Engineer: Which surface of the target, the protein component of bacterial ribonuclease P, does this antibody Fv cover? Residues are numbered sequentially along each chain, not by an antibody scheme.

Target: MKGFRLEKRRILGGRNEFNEIFNHGRRVSSKHFLLLTQKAEESKFAFTVSRKIGGAVRRNFAKRRLREILRLNQERLPEKIHIILQAKPGFERTNFELLSEEFVVLLKKIKPIN

Starting Fv: VH: DVQLQESGPSLVKPSQTLSLTCSVTGDTDIFDAWSWIRKFPGNRLEYMGYVYSNGSAYYNPSLKSRISITRDTSKNQYYLDLNSVTTEDTATYYCANDDGEYWGQGTLVTVSA VL: DIVLTQSPATLSVTPGNSVSLSCRASQSIINELHWYQQKSHESPRLLIKYADERASGIPSRFRGRGRGTRFRLSINSVETEDFGMYFCQQSYDLPYTFGGGTKLEIK

In silico complex, binder last:
């Protein structure tokens, strides 16, 4: 079944976990995404939105789209990894299908490894 | 502020191994991968491959049997080895960070008998 | 491999005039197209990333546009320091590839 619900146990819950990844994680970028990753014993995710995206309504909308994009692509992710996914300026004005294409390409940037 | 510098021989004989070093200084914590690119006579650029800080590497399939890219993270040095060179490997060799914002000055390597 | 075809091969221009350089990809690369400038005896310099985003410190006279297979780099009011080679590069799929370049020269 495509698009499994993002289970609550897979959400980064600690400020320390978030800060560790944000400051020391491996960073890859695309036009509208910043992806930070760190090897871990389990898979956990966090979502952030650039404050340049404007007010709370736009940031909440962007955050929901981030979650949906990750949820639909969970099977493409490496296992045992912590991920922070950030929406960059312009994300909120970009078509969902275009963002989805961009995200798949972004995931290629953390793979392959020879 | 990041600076890269290539070093190694400027002349290599055919069939030998070309070995180059990229030395990186400055605030490198935000970069995870380092690339080697070469420019042939006639302005053709070729992306040779890259290495992550954890040692994992990617190689252009056109070079895969001959190329090795490695690193010593304690020295902030990244290494290119290209085996069994021919005159067709004569080029200017560059190292760069993974998104292409910082490049070394380049080093011309001539392969000649 | 994704082939990038740049045109024209050479572009002669009088300083002060505007020019446009073309890069065409053999398949869609969405927005994963970057532009570099390389002057004689210098390293490549990143000008534009992701088709339309100027890199840090790049003058506003440089503008990129495009998506999919067709991309252009515009230089408004060319200055004498702009003469040199221009390359496009894709980061959509491995191996990353470069175009054959456009030489911008004084008329």
């Amino acid at each position: 079944m495509k698009g499994f619900r993002l289970e609550k146990r897979r959400i980064l819950g600690g400020r320390n976990e978030f800060n560790e990844i944000f400051n020391h994680g491996r960073r890859v970028s695309s036009k509208h995404f910043l992806l930070l990753t760190q090897k871990a014993e389990e898979s956990k995710f966090a979502f952030t939105v650039s404050r340049k995206i404007g007010g709370a309504v736009r940031r909440n909308f962007a955050k929901r789209r981030l979650r949906e994009i990750l949820r639909l692509n969970q099977e493409r992710l490496p296992e045992k990894i912590h991920i922070i996914l950030q929406a960059k300026p312009g994300f909120e004005r970009t078509n969902f299908e275009l963002l989805s294409e961009e995200f798949v390409v972004l995931l290629k940037k953390i793979k392959p490894i020879n | 502020d990041v600076q890269l510098q290539e070093s190694g021989p400027s002349l290599v004989k055919p069939s030998q191994t070309l070995s180059l070093t990229c030395s990186v200084t400055g605030d490198t914590d935000i970069f995870d991968a380092w690339s080697w690119i070469r420019k042939f006579p006639g302005n053709r650029l070729e992306y040779m491959g890259y290495v992550y800080s954890n040692g994992s590497a990617y190689y252009n399939p056109s070079l895969k049997s001959r190329i090795s890219i490695t690193r010593d993270t304690s020295k902030n040095q990244y290494y290119l080895d290209l085996n069994s060179v021919t005159t067709e490997d004569t080029a200017t060799y560059y190292c760069a960070n993974d998104d292409g914002e910082y490049w070394g000055q380049g080093t011309l390597v001539t392969v000649s008998a | 491999d994704i082939v990038l075809t740049q045109s024209p091969a050479t572009l002669s221009v009088t300083p002060g005039n505007s020019v446009s350089l073309s890069c065409r990809a053999s398949q869609s690369i969405i927005n994963e197209l970057h532009w570099y400038q390389q002057k004689s005896h210098e390293s490549p310099r990143l000008l534009i990333k992701y088709a339309d985003e100027r890199a840090s410190g790049i003058p506003s006279r440089f503008r990129g546009r495009g998506r999919g297979t067709r991309f252009r780099l515009s230089i408004n009011s060319v200055e004498t320091e702009d003469f040199g080679m221009y390359f496009c590069q894709q980061s959509y799929d491995l191996p990353y590839t470069f175009g054959g370049g456009t030489k911008l020269e004084i008329k």

Analyst: It covers a strand and loop running from Arg26 to Lys31, a helix bearing Glu101, Val105 and Lys109, and the terminal Asn114. The structures and binding effects here may be plausible, but all are computed rather than measured.

Engineer: The starting design is our reference. VL Ile30 rests against target Glu101 and Val105. What does I30M do?

Analyst: The variant ranks far lower, with no reliable placement on the target. This helix may suit a compact, branched side chain better than flexible methionine.

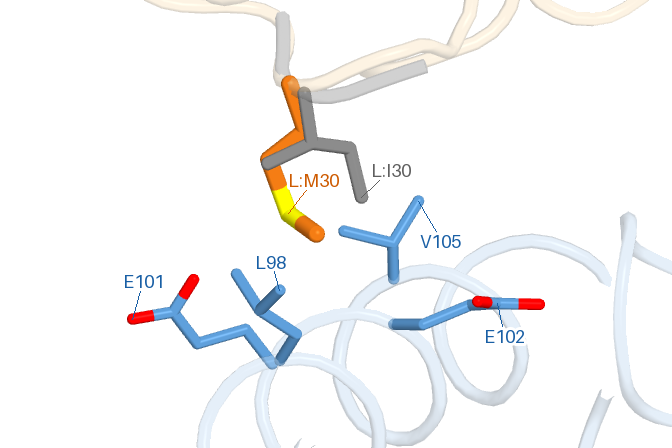
VL I30M beside target Leu98, Glu101, Glu102 and Val105, with the old side chain gray, the new one orange and target residues blue. Only one of the repeated predictions is pictured each time, with dashes for its possible hydrogen bonds; some don't hold up in repeat predictions, and the text doesn't count them.

Engineer: VL Tyr50 lies against target Ser30 and Lys31. How about Y50D?

Analyst: Predicted affinity falls sharply, and the binding geometry is uncertain. Aspartate could in principle pair with lysine, but probably cannot replace the ring's broad packing surface.

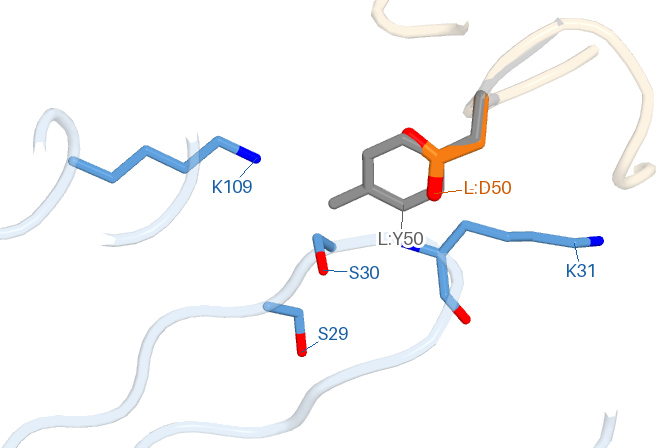
VL Y50D overlaid on the reference pose, with target Ser29, Ser30, Lys31 and Lys109.

Engineer: VL Asn31 only grazes target Lys31 and Glu102. What happens with N31T?

Analyst: It is predicted to bind far better and becomes the reference. Thr31 packs against target Lys31, and the pose shifts. VL Tyr92 gains a hydrogen bond to target Glu101, while VL Arg67 loses its salt bridge there and VL Ile30 leaves target Val105. Threonine's methyl group may suit the lysine's hydrocarbon stem, though the shift makes the cause hard to locate.

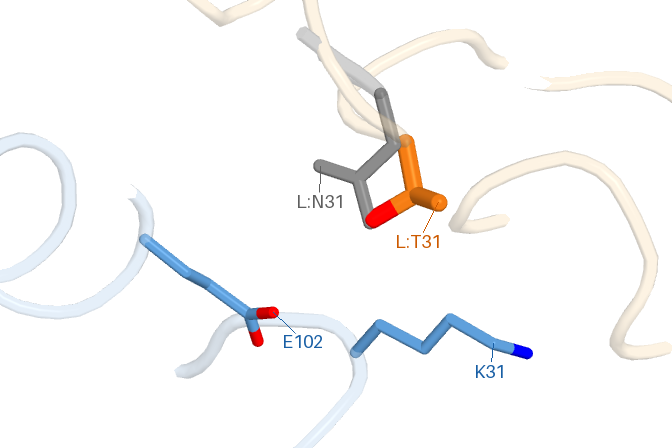
VL N31T with target Lys31 and Glu102.

Engineer: VH Phe31 has no stable contact, while VL Glu32 touches target Val105 and forms a salt bridge with Lys109. What about VH F31N with VL E32M?

Analyst: The pair comes out far behind in the prediction, without a dependable pose. Losing the charge pair is a plausible cause, but neither mutation is tested alone.

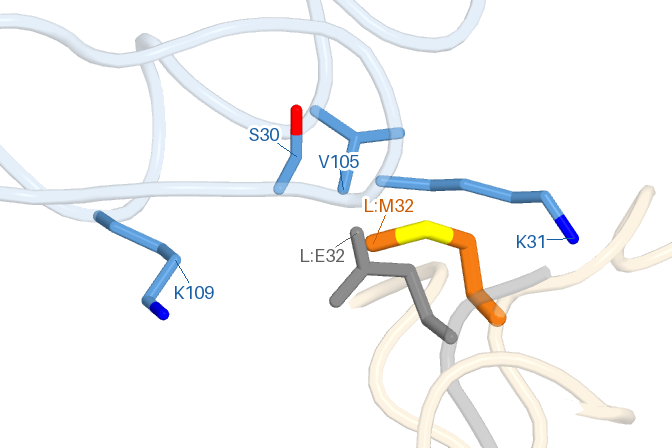
VL E32M with target Ser30, Lys31, Val105 and Lys109.

Engineer: VL Glu53 brushes target Lys88, and VL Tyr92 contacts target Glu101 and Val105. Suppose we combine E53Q and Y92H?

Analyst: The ranking is about the same, so neither is kept. Gln53 meets target Lys31, and His92 holds on to Val105 without the Glu101 hydrogen bond. Other contacts rearrange, including a restored VL Arg67 salt bridge, so gains may offset losses.

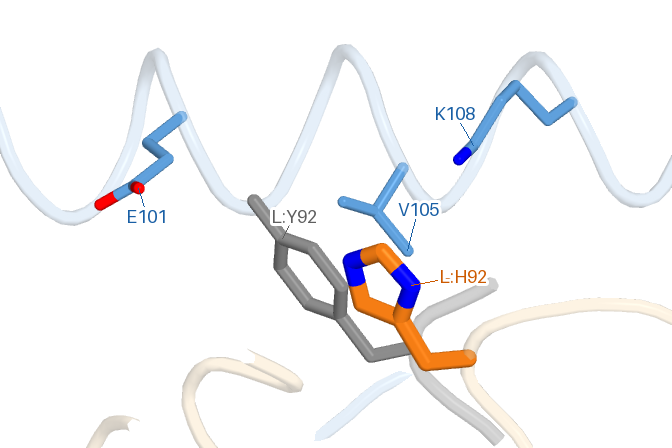
VL Y92H with target Glu101, Val105 and Lys108.

Engineer: And VH F31R with VL Y92N, replacing the unengaged phenylalanine and that same helix-contacting tyrosine?

Analyst: Predicted affinity rises, and both mutations enter the reference. Arg31 hydrogen-bonds to the backbone of target Phe22, nestles against Asn23, His24, Gly25 and Leu36, and makes a backbone-to-backbone hydrogen bond with Arg27. That brings two positive charges close, but target Arg27 also gains salt bridges to VH Asp29 and Asp99, and its backbone bonds to VH Tyr52.

VL Asn92 only skims target Val105 and Lys108, and a few contacts elsewhere disappear. The new VH network seems the likelier source of the gain, although this pair cannot settle that.

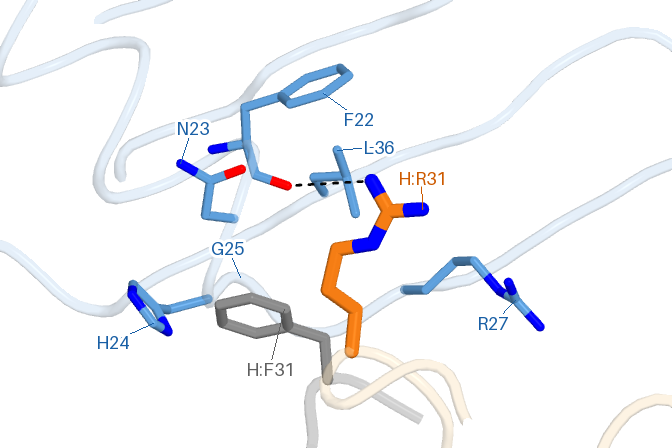
VH F31R, the old binder overlaid on the new pose, with target Phe22, Asn23, His24, Gly25, Arg27 and Leu36.

Engineer: VH Ser56 hardly reaches target Arg26. What does S56D bring?

Analyst: Predicted binding is essentially unchanged, and the reference stays. Asp56 forms a salt bridge with Arg26 and touches target Ile113. The cost of stripping water from the charges may cancel their attraction.

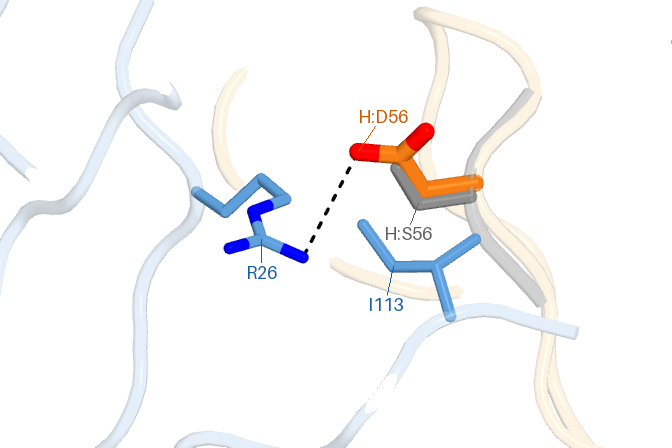
VH S56D with target Arg26 and Ile113.

Engineer: VL Tyr50 now has a backbone hydrogen bond to target Lys31, besides its packing. How does Y50F fare?

Analyst: It is expected to hurt. Phe50 covers target Ser29 through Lys31, but that bond goes, as do hydrogen bonds from VH Arg31 and Tyr52 to target Arg27 and from VL Ser91 to target Lys109. In this setting, removing the hydroxyl may subtly alter how the Fv sits.

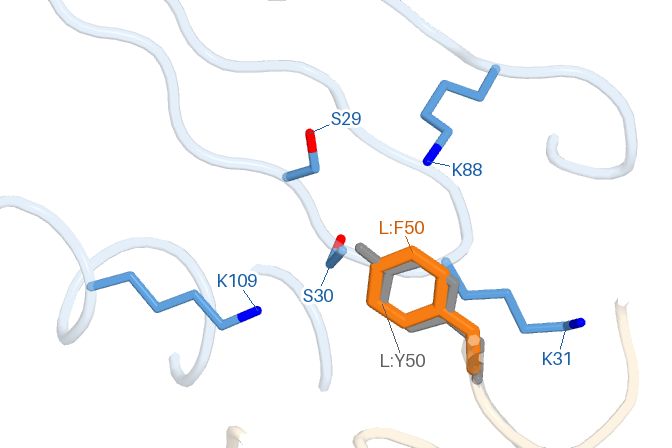
VL Y50F with target Ser29, Ser30, Lys31, Lys88 and Lys109.

Engineer: VH Arg31 has its network around target Phe22, and VL Asp52 forms a salt bridge with target Lys31. What of VH R31F plus VL D52S?

Analyst: This variant ranks far lower and yields no trustworthy pose. Removing the arginine and the acid probably weakens two separate anchors, in unknown proportions.

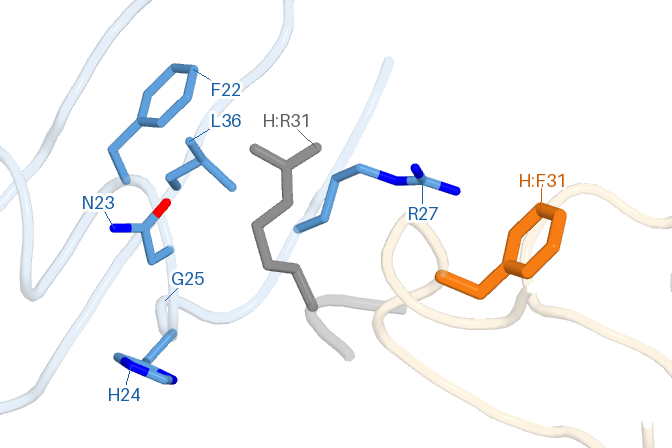
VH R31F overlaid on the reference pose, with target Phe22, Asn23, His24, Gly25, Arg27 and Leu36.

Engineer: VH Ala57 lightly contacts target Ile113 and Asn114. And A57L?

Analyst: It comes out level in the prediction and is not retained. Leu57 makes a backbone hydrogen bond to Asn114, which does not require a larger side chain.

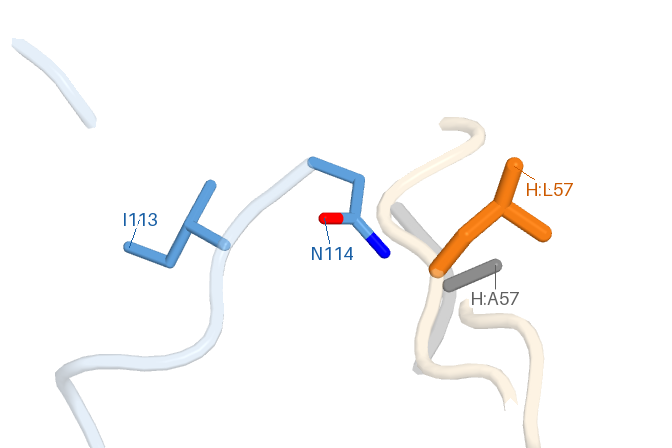
VH A57L with target Ile113 and Asn114.

Engineer: VH Asp29 pairs with target Arg27, and VL Leu94 grazes target Lys111. What follows from VH D29M with VL L94I?

Analyst: The variant is predicted to bind worse. Neither new residue keeps a lasting contact, and VH Arg31 trades packing on target Gly25 for Phe22. The missing salt bridge is the likelier cause, though the VL mutation may contribute.

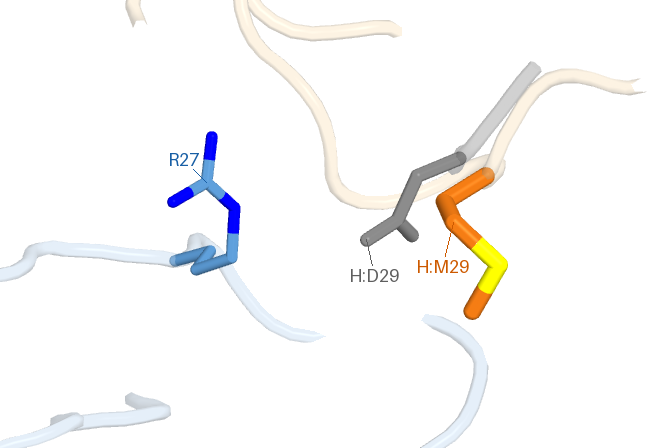
VH D29M with target Arg27.

Engineer: VH Tyr59 packs against target Asn114 and hydrogen-bonds to it. What about Y59L?

Analyst: Predicted affinity barely moves, so the reference stands. Leu59 makes no consistent contact, suggesting that the target's possibly mobile terminus contributes little.

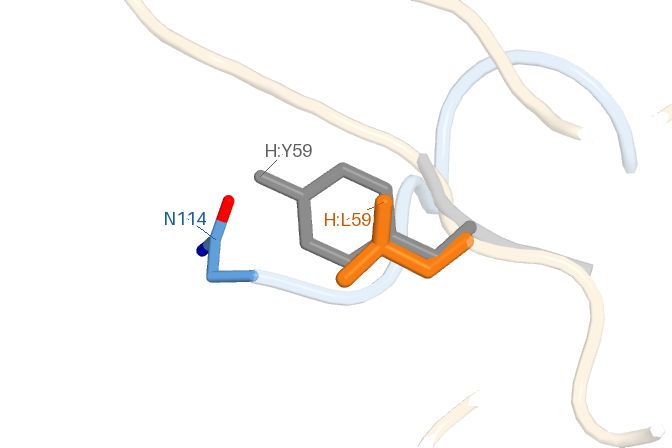
VH Y59L with target Asn114.

Engineer: How about VH R31Y alone, where arginine contacts target Phe22 through Gly25, Arg27 and Leu36?

Analyst: It ranks lower. Tyr31 finds no steady partner, the pose shifts, and target Arg27 loses its bonds to VH Asp29, Tyr52 and Asp99. This single mutation supports a role for arginine itself, probably in organizing the neighboring contacts.

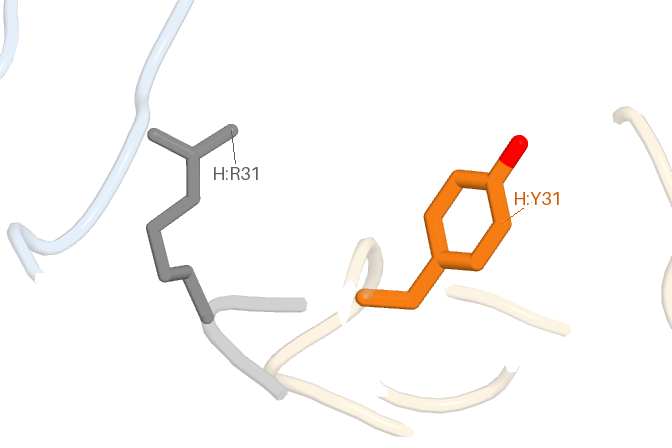
VH R31Y, the old binder overlaid on the new pose, with no target residue drawn.

Engineer: VL Tyr50 and Asp52 both engage target Lys31. What if Y50F comes with D52N?

Analyst: Together they rank about level with the reference, which stays. Phe50 packs along target Ser29 to Lys31 and this time keeps the backbone bond, while Asn52 replaces the salt bridge with a hydrogen bond. Neither the hydroxyl nor the charge appears indispensable. Why Asn52 would offset Y50F is unclear from the contacts.

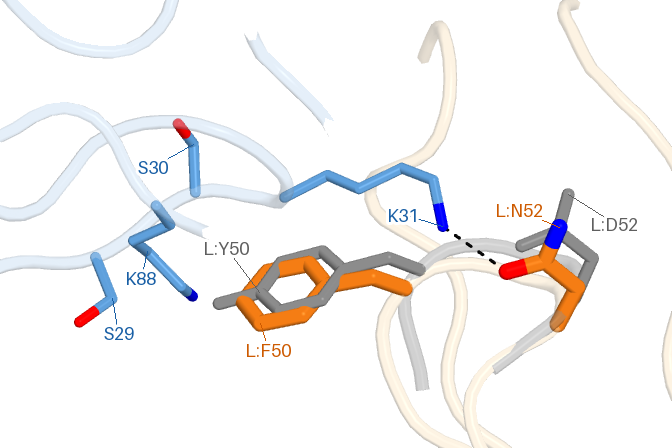
VL Y50F and D52N with target Ser29, Ser30, Lys31 and Lys88.

Engineer: VH Arg31 sits against the target's Phe22 patch, and VH Asn54 just brushes target Arg26. What do R31Q and N54S do together?

Analyst: Predicted affinity falls steeply. Ser54 remains marginal, and Gln31 has no stable contact. The same three bonds to target Arg27 vanish as with tyrosine, despite new hydrogen bonds from VH Asp32 and Tyr59. Glutamine probably lacks arginine's reach and charge, though N54S may share the blame.

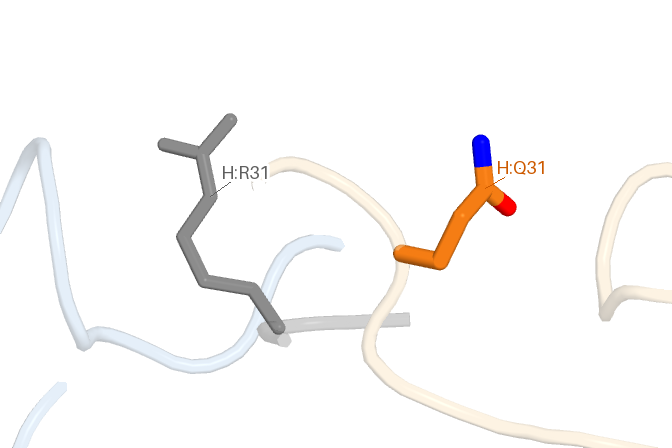
VH R31Q, the old binder overlaid on the new pose, with no target residue drawn.

Engineer: Which design ranks highest overall?

Analyst: The one carrying VH F31R, VL N31T and VL Y92N. It is predicted to bind far better than the start, with a confidently modelled interface.

Final Fv: VH: DVQLQESGPSLVKPSQTLSLTCSVTGDTDIRDAWSWIRKFPGNRLEYMGYVYSNGSAYYNPSLKSRISITRDTSKNQYYLDLNSVTTEDTATYYCANDDGEYWGQGTLVTVSA VL: DIVLTQSPATLSVTPGNSVSLSCRASQSIITELHWYQQKSHESPRLLIKYADERASGIPSRFRGRGRGTRFRLSINSVETEDFGMYFCQQSNDLPYTFGGGTKLEIK

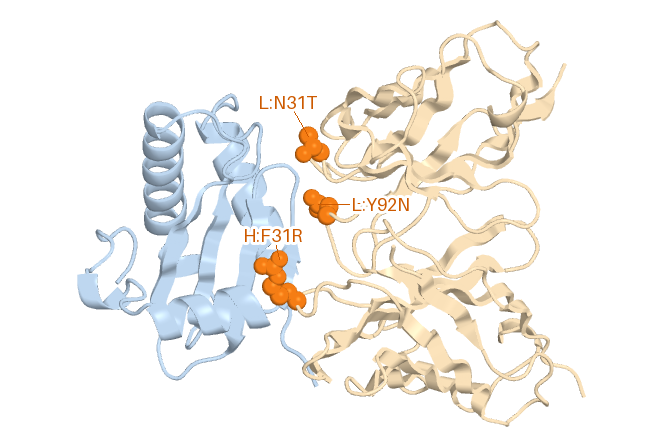
The whole final complex, with the target pale blue, the binder pale orange and side chains that differ from the start as orange spheres.

Engineer: So what does this target want from a binder?

Analyst: On VH, the predictions favor arginine at 31, reaching the backbone of target Phe22, with aspartates at 29, 32 and 99 around target Arg27 and Tyr52 bonding to its backbone. On VL, they favor threonine at 31, an aromatic ring at 50 and a hydrogen-bond acceptor at 52, all around target Lys31. Tyrosine is the safer ring, since phenylalanine holds level only alongside VL Asn52. Against the target helix, they favor branched VL Ile30 and probably acidic VL Glu32 opposite Lys109. VL Arg67 and Asp93 add salt bridges to target Glu101 and Lys108, though their value is untested.

The predictions argue against methionine at VL 30, aspartate at VL 50 and replacing VH Arg31, and less directly against removing the acids at VH 29 and VL 32. Adding or removing peripheral contacts at VH 56, 57 and 59 makes little predicted difference.